Engineering an antibody against an archaeal TNase-like protein

An aspartate sits in a surface loop of the target, with hydrophobic side chains beside it and arginines nearby. The target is a TNase-like domain-containing protein from a Candidatus Bathyarchaeota archaeon, and the binder is an antibody Fv whose heavy and light chains meet around this loop. All structures and binding effects described here are computed, and only experiments could confirm them.

Target sequence: MRDLPRRATVVKVDDAATFIIRPNMAVKLAGIQAPPMGTEESRRAKAELERLLLRKKVEFETREWDRLGRSIAFVRIDGVDVNKAMEEFLESLRSESP

Starting design: VH: QVQLVESGGGVVQPGRSLRLSCAASGFPISDSSLHWVRQAPGKGLEWVAVMTRAIDLVDYVDSVKGRFTISRDNSKNTLYLQMNRLRAEDTAVYYCARYQFDDDSDDEDEPDIETDVWGQGTTVTVSS VL: DIQMTQSPSSLSASVGDRVTITCRASQGSEFPLGWYQQKPGKAPKRLIYAISNLDSGVPSRFSGSGSGTEFTLTISSVQPEDFVTYYCLQLFSTPRTFGGGTKVEIK

Co-folded model of the target and the binder:
Amino acid sequence: MRDLPRRATVVKVDDAATFIIRPNMAVKLAGIQAPPMGTEESRRAKAELERLLLRKKVEFETREWDRLGRSIAFVRIDGVDVNKAMEEFLESLRSESP
Amino acid sequence: QVQLVESGGGVVQPGRSLRLSCAASGFPISDSSLHWVRQAPGKGLEWVAVMTRAIDLVDYVDSVKGRFTISRDNSKNTLYLQMNRLRAEDTAVYYCARYQFDDDSDDEDEPDIETDVWGQGTTVTVSS
Amino acid sequence: DIQMTQSPSSLSASVGDRVTITCRASQGSEFPLGWYQQKPGKAPKRLIYAISNLDSGVPSRFSGSGSGTEFTLTISSVQPEDFVTYYCLQLFSTPRTFGGGTKVEIK
């Protein structure tokens, strides 16, 4: 049996950098810092990650585990880098802010 | 039953634009990852672009970034490739293809794969 | 970016021979890699997906394997219809990349 990159369906998004896969495992986008909770930036960034990932199959490669046991990972959809897409989105939000 | 059909190829001068279409039947294009692949005369295959299942998440080979735009119209079940500022090196047969490597797998055990579907290609010739 | 170096670029074989074609990745490890066959004037056809899985309707003489950065397509007993061109394709990350191709010619 060959080991393949882990693939899973996203069942919930917690914030701009964190999502939950079946059965109940948290995955965090490596290199992505979620905006502070309660900000408009945080709400929009969470909504963007939901738009990209929710109910989709993602490919992920765990780089490390954090102290809470969450997988900190590089994440792709159909080969396209989600970490980079979210980094670019967050940068775009900051350039809009006065 | 499942089919992809390309159209929109032709002969154009450098610097001009063309829009290629890839009409899908037998499956909703929104459910699949679709890509454009090209083959210059006498040469090998080159991947050009992908439209992922995620809305507006796409990518391109570097040589066409900024010049080509992949898009889709779900109501017409059609994938597009807008090709601007065409160059002689863009001369090729352009194929659209469906590939979804792991879309039915919920974990690492066994991948599931969509049926392999390619169009028959449409020819783009860019010459003076 | 992941480059795929495919070898040989061409080979000659007789009907019944075992043929081996290799693709080497510039980085990464065992990842989803496909093998495609292309007859002259036709669109490519997938033979193998995810390194070693035979696509539906593909004859059992075709097989795929991979170890580290090296991926191999094997034809256990070449048939007359197999004297065509083969490509590997990495589908792990964009830009997706094909190997340079291998033309299998009749000796």
């Amino acid at each position: 049996m060959r080991d393949l990159p882990r693939r899973a369906t996203v069942v919930k998004v917690d914030d701009a950098a964190t999502f939950i896969i079946r059965p109940n495992m948290a995955v965090k986008l490596a290199g992505i810092q979620a905006p502070p909770m309660g900000t408009e930036e945080s709400r929009r960034a969470k909504a963007e990650l939901e738009r990209l990932l929710l109910r989709k199959k993602v490919e992920f490669e765990t780089r490390e585990w954090d102290r809470l046991g969450r997988s900190i990972a590089f994440v792709r959809i159909d080969g396209v880098d989600v970490n980079k897409a979210m980094e670019e989105f967050l940068e775009s939000l900051r350039s809009e802010s006065p | 039953q499942v089919q992809l059909v390309e159209s929109g190829g032709g002969v154009v001068q450098p610097g001009r634009s063309l829009r290629l279409s890839c009409a899908a039947s037998g499956f909703p294009i929104s459910d699949s990852s679709l890509h454009w692949v090209r083959q210059a005369p006498g040469k090998g295959l080159e991947w050009v672009a992908v439209m992922t299942r995620a809305i507006d998440l796409v990518d391109y080979v570097d040589s066409v970034k900024g010049r080509f735009t992949i898009s889709r119209d779900n109501s017409k079940n059609t994938l597009y490739l807008q090709m601007n500022r065409l160059r002689a090196e863009d001369t090729a047969v352009y194929y659209c293809a469906r590939y979804q490597f792991d879309d039915d797998s919920d974990d690492e055990d066994e991948p599931d794969i969509e049926t392999d579907v390619w169009g028959q290609g449409t020819t783009v010739t860019v010459s003076s | 970016d992941i480059q795929m170096t495919q070898s040989p670029s061409s080979l000659s074989a007789s009907v019944g021979d075992r043929v081996t074609i290799t693709c080497r990745a510039s980085q990464g490890s065992e990842f989803p890699l496909g093998w495609y066959q292309q007859k002259p004037g036709k669109a490519p056809k997938r033979l193998i997906y995810a390194i070693s899985n035979l696509d539906s309707g593909v004859p059992s003489r075709f097989s795929g394997s991979g170890s580290g950065t090296e991926f191999t397509l094997t034809i256990s007993s070449v048939q007359p219809e197999d004297f065509v061109t083969y490509y590997c394709l990495q589908l792990f990350s964009t830009p997706r990349t094909f190997g340079g191709g291998t033309k299998v010619e009749i000796k």

Residues are numbered sequentially along each chain. The aspartate is target D78, and in the starting model it forms a salt bridge with heavy-chain R53, lies against heavy-chain S33 and T52, and offers its backbone to light-chain R96. Heavy-chain CDR-H2 also covers target L52, I77 and V80 and reaches R51 on a target helix. The acidic CDR-H3 faces target R6, R7, R22 and K57, while light-chain CDR-L3 meets target P5, E61, R76, G79 and V80. Each variant is compared with the working design, meaning the best one so far.

The first variant carries light-chain T94S, and predicted affinity falls sharply. In CDR-L3, the threonine makes a backbone-to-backbone hydrogen bond with target G79 and rests against target V80. With serine, the complex cannot be modelled with confidence. Serine keeps the hydroxyl but lacks the methyl group, which suggests that the branched side chain helps to seat this loop.

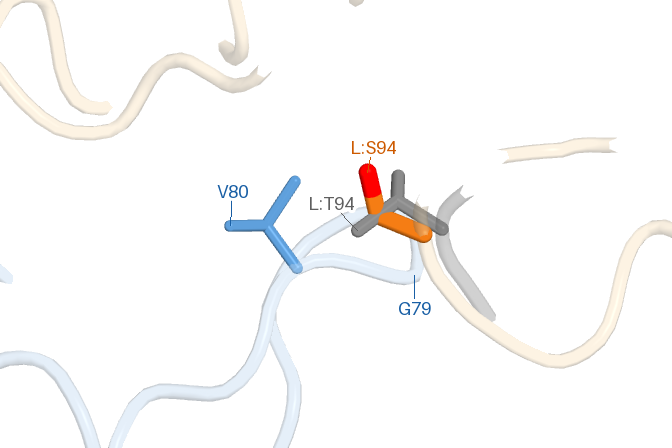
Light-chain T94S beside target G79 and V80, with the old side chain in gray, the new one in orange and target residues in blue. The close-ups each come from a single predicted structure, whose polar contacts are dashed; the discussion ignores those that don't recur across predictions.

Heavy-chain D107A leaves predicted affinity about the same. This CDR-H3 aspartate only grazes target R7, so there seems little to lose. Alanine makes no lasting contact, although heavy-chain F101 gains a backbone hydrogen bond to target R7 and heavy-chain D102 settles against target K57. The swap is not kept.

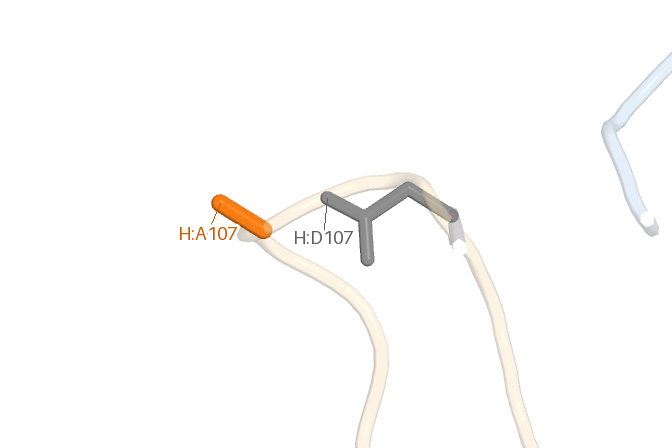
Heavy-chain D107A, with the old binder laid onto the new pose and no target residue close enough to draw.

With heavy-chain D107Q, predicted affinity is again essentially unchanged. Glutamine brushes target R22 in place of R7, and heavy-chain D104 picks up a salt bridge with target K57. The charge at position 107 appears dispensable, but removing it brings no advantage, and the aspartate stays.

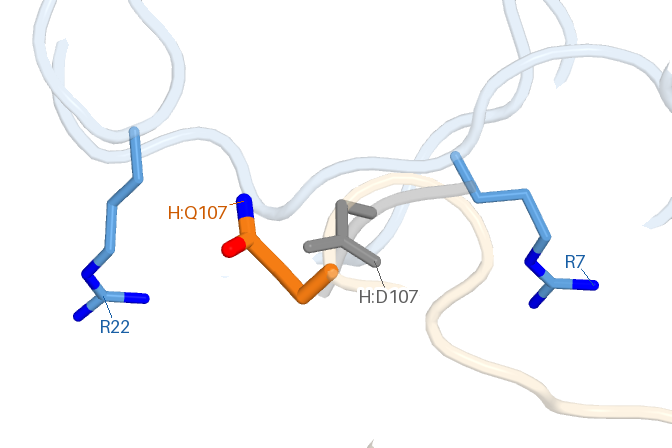
Heavy-chain D107Q with target R7 and R22.

Heavy-chain T52F gives a much lower predicted affinity. The threonine, in CDR-H2, fits against target D78 and V80 near the middle of the site. The phenylalanine variant has no reliable binding pose, plausibly because an aromatic ring needs more room than this position offers.

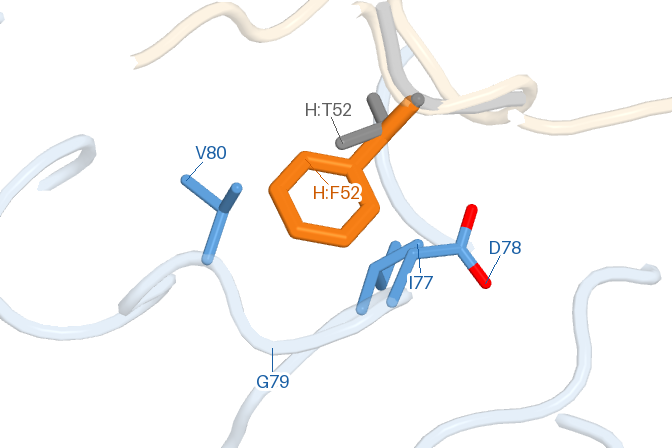
Heavy-chain T52F laid onto the earlier design's pose, with target I77, D78, G79 and V80.

After the swap heavy-chain D56T, predicted affinity falls. The aspartate ties CDR-H2 to the target helix through a salt bridge with target R51. Neutral threonine cannot supply that charge pairing, which is a likely cause, though the variant's placement is too uncertain to show its contacts.

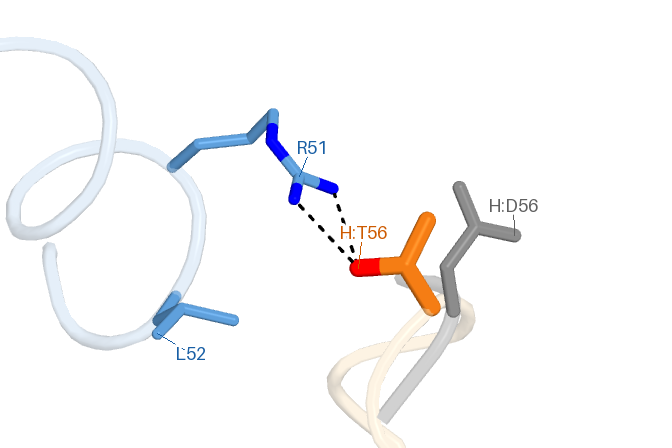
Heavy-chain D56T with target R51 and L52.

The next variant has heavy-chain T52G, and its predicted affinity is far lower. Glycine removes the side chain that lay against target D78 and V80, and no dependable pose emerges. Since both enlarging and removing the side chain are costly, the position seems to need a close fit.

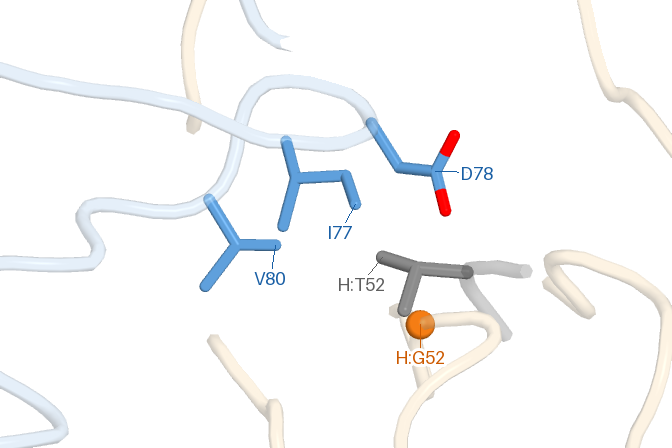
Heavy-chain T52G with target I77, D78 and V80.

Heavy-chain T52D also lowers predicted affinity greatly, and the binding geometry is again uncertain. Aspartate is near threonine in size, but it would put a negative charge beside target D78 and against the hydrophobic target V80. Chemistry therefore appears to matter here as well as volume.

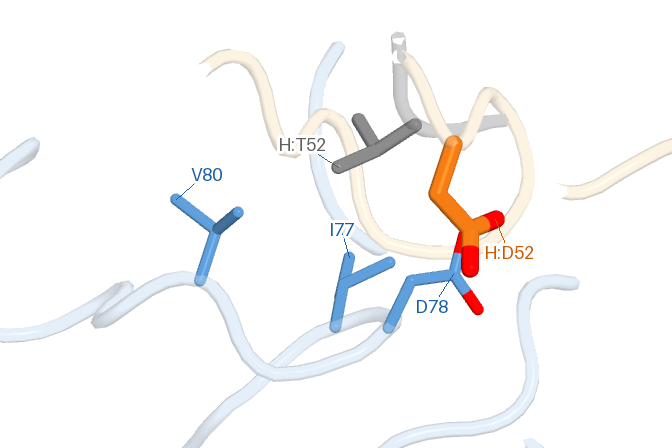
Heavy-chain T52D laid onto the earlier design's pose, with target I77, D78 and V80.

With light-chain S93D, predicted affinity falls steeply. The CDR-L3 serine lies against target R76, so an aspartate might seem well placed for a salt bridge, yet the variant yields no trustworthy complex. A larger, charged group may fit poorly here or cost too much to strip of water. A nearby opposite charge does not guarantee a useful pair.

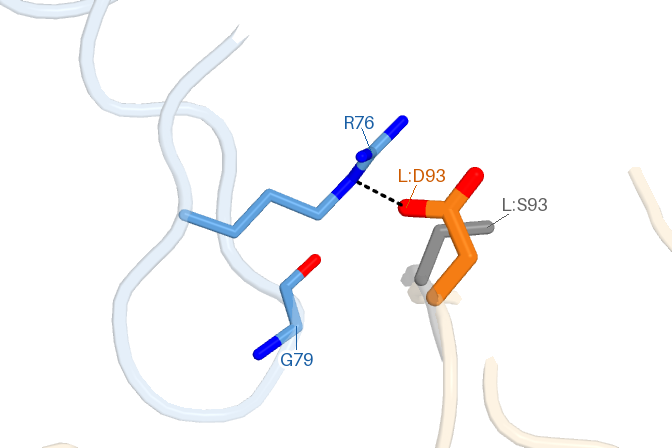
Light-chain S93D with target R76 and G79.

Light-chain I51V makes little difference to predicted affinity. Neither side chain holds a steady contact with the target from this CDR-L2 position. Heavy-chain D106 loses its salt bridges to target R22 and K57 without evident cost, hinting that they contribute little. The working design is still the starting sequence.

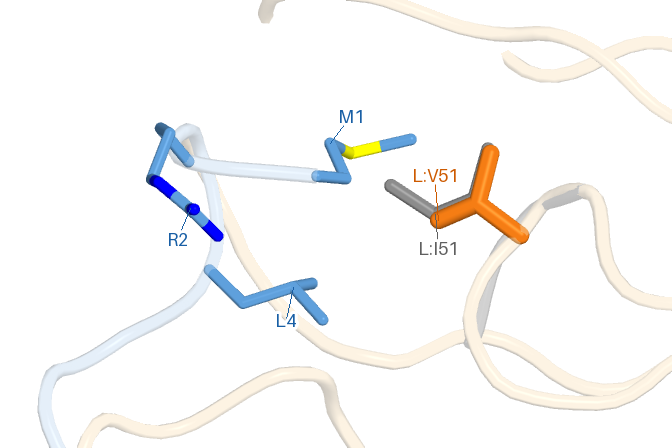
Light-chain I51V with target M1, R2 and L4.

The next swap is light-chain E30R, and predicted affinity rises. The CDR-L1 glutamate makes only glancing contact with target R2, whereas arginine lies along target D3 and forms a salt bridge with it. Reversing the charge probably gives this loop a better hold near the target's N-terminus, even though the bridge from heavy-chain D106 to target K57 is lost. This variant becomes the working design.

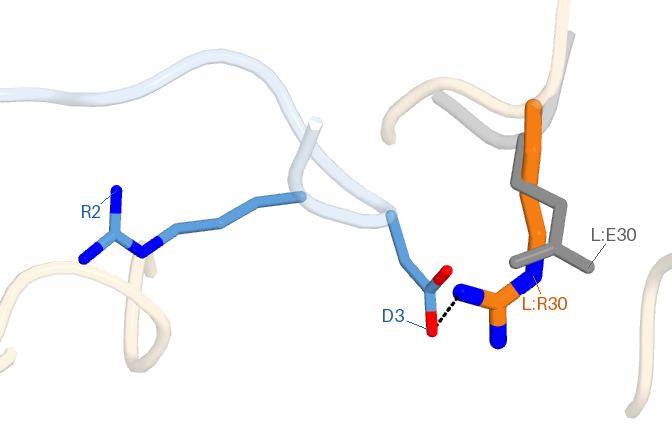
Light-chain E30R with target R2 and D3.

Adding heavy-chain D103G makes predicted affinity much higher. In the working design, this CDR-H3 aspartate leans on target R7. Glycine instead hydrogen-bonds to that residue through its backbone, and heavy-chain T52 gains contact with target I77. Having no side chain, glycine can approach closely and adopt backbone angles that other residues resist, which may let the loop settle along the target strand. The swap is carried forward together with light-chain E30R.

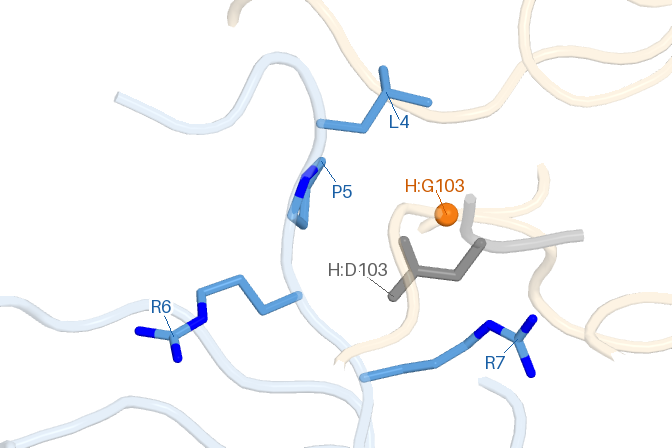
Heavy-chain D103G with target L4, P5, R6 and R7.

On this background, heavy-chain A54I brings a large fall in predicted affinity. The CDR-H2 alanine nestles against target L52 and I77, but isoleucine keeps no stable contact. Backbone hydrogen bonds from heavy-chain R53 to target D78 and from heavy-chain I55 to target R51 disappear, and new packing of light-chain R30 and F31 against target D3 and P5 does not compensate. The patch is hydrophobic, but apparently too tight for the extra bulk.

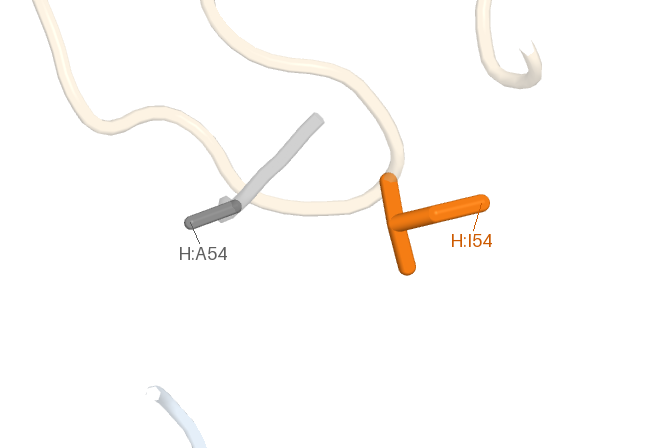
Heavy-chain A54I, with the old binder laid onto the new pose and no target residue near enough to show.

For heavy-chain I55P, predicted affinity is lower. Isoleucine rests against target R51 and hydrogen-bonds to it through the backbone, while proline merely skims target R51, L52 and K56. Proline lacks an amide hydrogen and constrains the chain, and either property could disturb CDR-H2. Heavy-chain R53 loses its backbone bond to target D78 and light-chain F92 leaves target E61, although heavy-chain F101 gains a backbone bond to target R7.

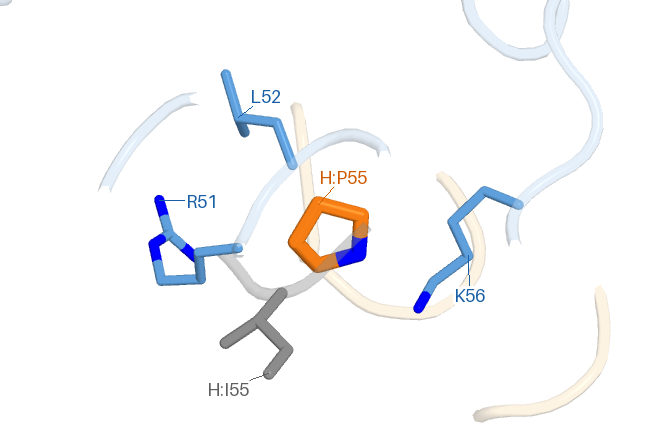
Heavy-chain I55P with target R51, L52 and K56.

Heavy-chain T52D is now made in the current working design, and predicted affinity falls sharply. The threonine here touches target I77 as well as D78 and V80, and with aspartate no convincing pose is found. The improvements in other loops do not seem to offset an acid at this position.

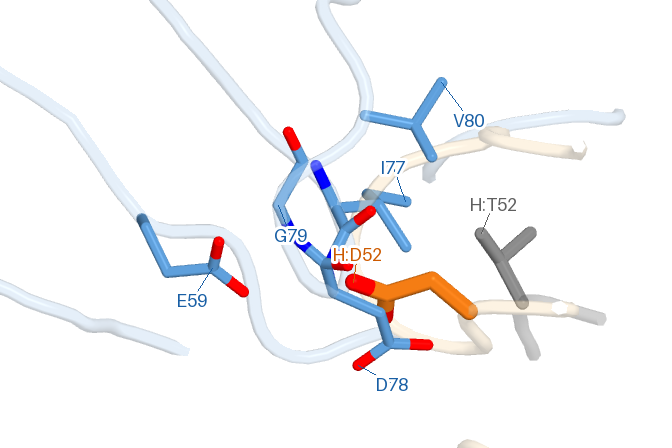
Heavy-chain T52D laid onto the earlier design's pose, with target E59, I77, D78, G79 and V80.

Repeating heavy-chain T52G likewise gives a far lower predicted affinity. Of the threonine's contacts with target I77, D78 and V80, only a faint touch on D78 remains. Heavy-chain A54 parts from target I77, and heavy-chain G103 loses its backbone bond to target R7. The threonine may thus help to position the interface well beyond its own neighbours.

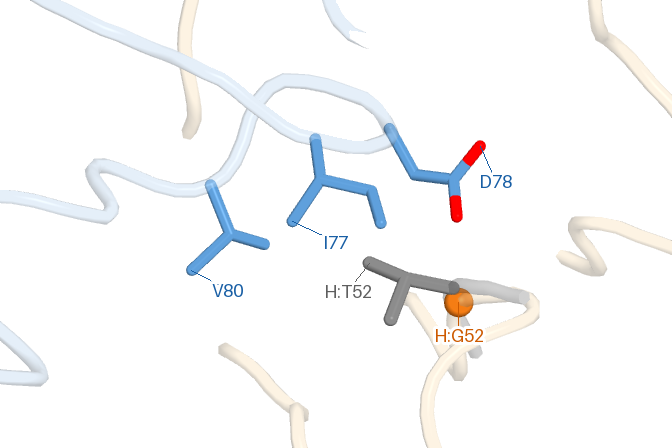
Heavy-chain T52G with target I77, D78 and V80.

With heavy-chain I55E, predicted affinity falls a long way. Glutamate could in principle pair with target R51, the residue that isoleucine rests against and hydrogen-bonds to, but the variant cannot be placed reliably. Taken with the proline result, this suggests a need for both a hydrophobic side chain and an ordinary backbone. Repulsion from the adjacent heavy-chain D56 may also contribute.

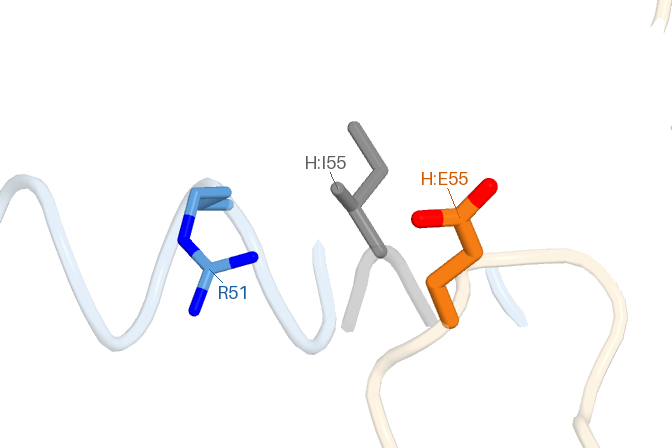
Heavy-chain I55E laid onto the earlier design's pose, with target R51.

Heavy-chain D107I leaves predicted affinity roughly level. In the working design, the aspartate now hydrogen-bonds to the backbone and side chain of target T9 and forms a salt bridge with target K57. Isoleucine keeps none of this, while light-chain R30 regains packing against target D3. The contacts do not readily explain why the loss costs so little. The swap is not adopted.

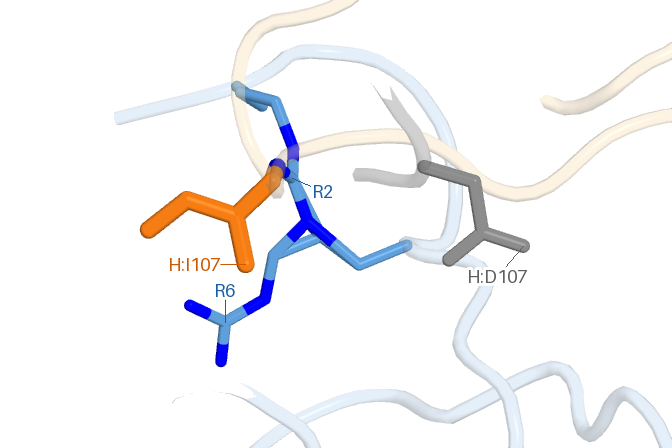
Heavy-chain D107I, with the old binder laid onto the new pose and target R2 and R6 drawn.

In the variant with heavy-chain V58I, predicted affinity is much lower. Valine and isoleucine both only graze target V80, so direct contact does not account for the result. Elsewhere in CDR-H2, heavy-chain T52 comes away from target I77 and D78, and heavy-chain R53 loses its backbone bond to target D78 and sits near the like charge of target R7. The added carbon may shift the loop from within the antibody, and the valine is retained.

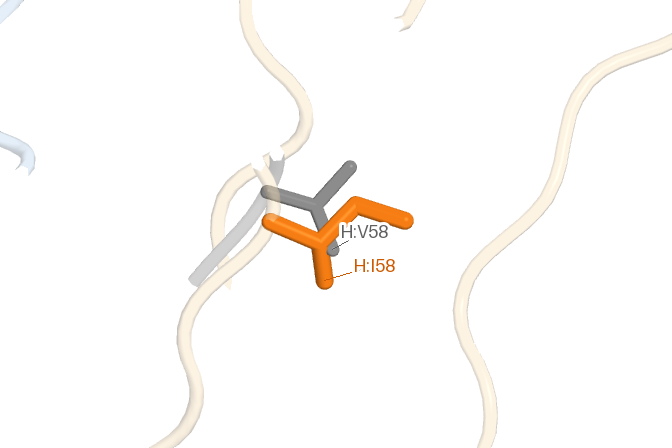
Heavy-chain V58I, with no target residue close enough to draw.

The best design overall combines light-chain E30R with heavy-chain D103G. Its predicted affinity is far higher than that of the starting design, and its interface is modelled with confidence.

Final design: VH: QVQLVESGGGVVQPGRSLRLSCAASGFPISDSSLHWVRQAPGKGLEWVAVMTRAIDLVDYVDSVKGRFTISRDNSKNTLYLQMNRLRAEDTAVYYCARYQFDGDSDDEDEPDIETDVWGQGTTVTVSS VL: DIQMTQSPSSLSASVGDRVTITCRASQGSRFPLGWYQQKPGKAPKRLIYAISNLDSGVPSRFSGSGSGTEFTLTISSVQPEDFVTYYCLQLFSTPRTFGGGTKVEIK

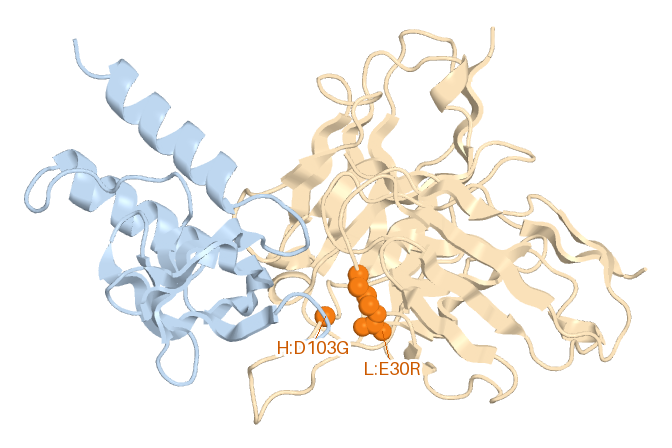
The whole final complex, with the target in pale blue, the binder in pale orange and the changed positions, light-chain E30R and heavy-chain D103G, as orange spheres.

The predictions favor a binder that fits closely around target D78 and the hydrophobic surface of target L52, I77 and V80. On the heavy chain, that means a compact, neutral threonine at 52, a small alanine at 54, a hydrophobic isoleucine at 55, an acid at 56 for target R51, and valine at 58. Heavy-chain R53 pairs with target D78, though no swap tests it. On the light chain, serine at 93 and threonine at 94 are preferred against the same region, and arginine at 30 suits target D3.

Along the target strand around R7, the predictions favor glycine at heavy-chain 103. In the final model it joins heavy-chain D104 and D106 in making backbone hydrogen bonds to the target, while CDR-H3 acids pair with target R6, R7, R22 and K57. Heavy-chain 107 and light-chain 51 tolerate the replacements tried. The changes that the predictions argue against are added bulk in CDR-H2, glycine at heavy-chain 52, proline at heavy-chain 55, loss of the charge at heavy-chain 56 or the methyl at light-chain 94, and new acids at heavy-chain 52 or 55 or light-chain 93, even where a target arginine lies close by.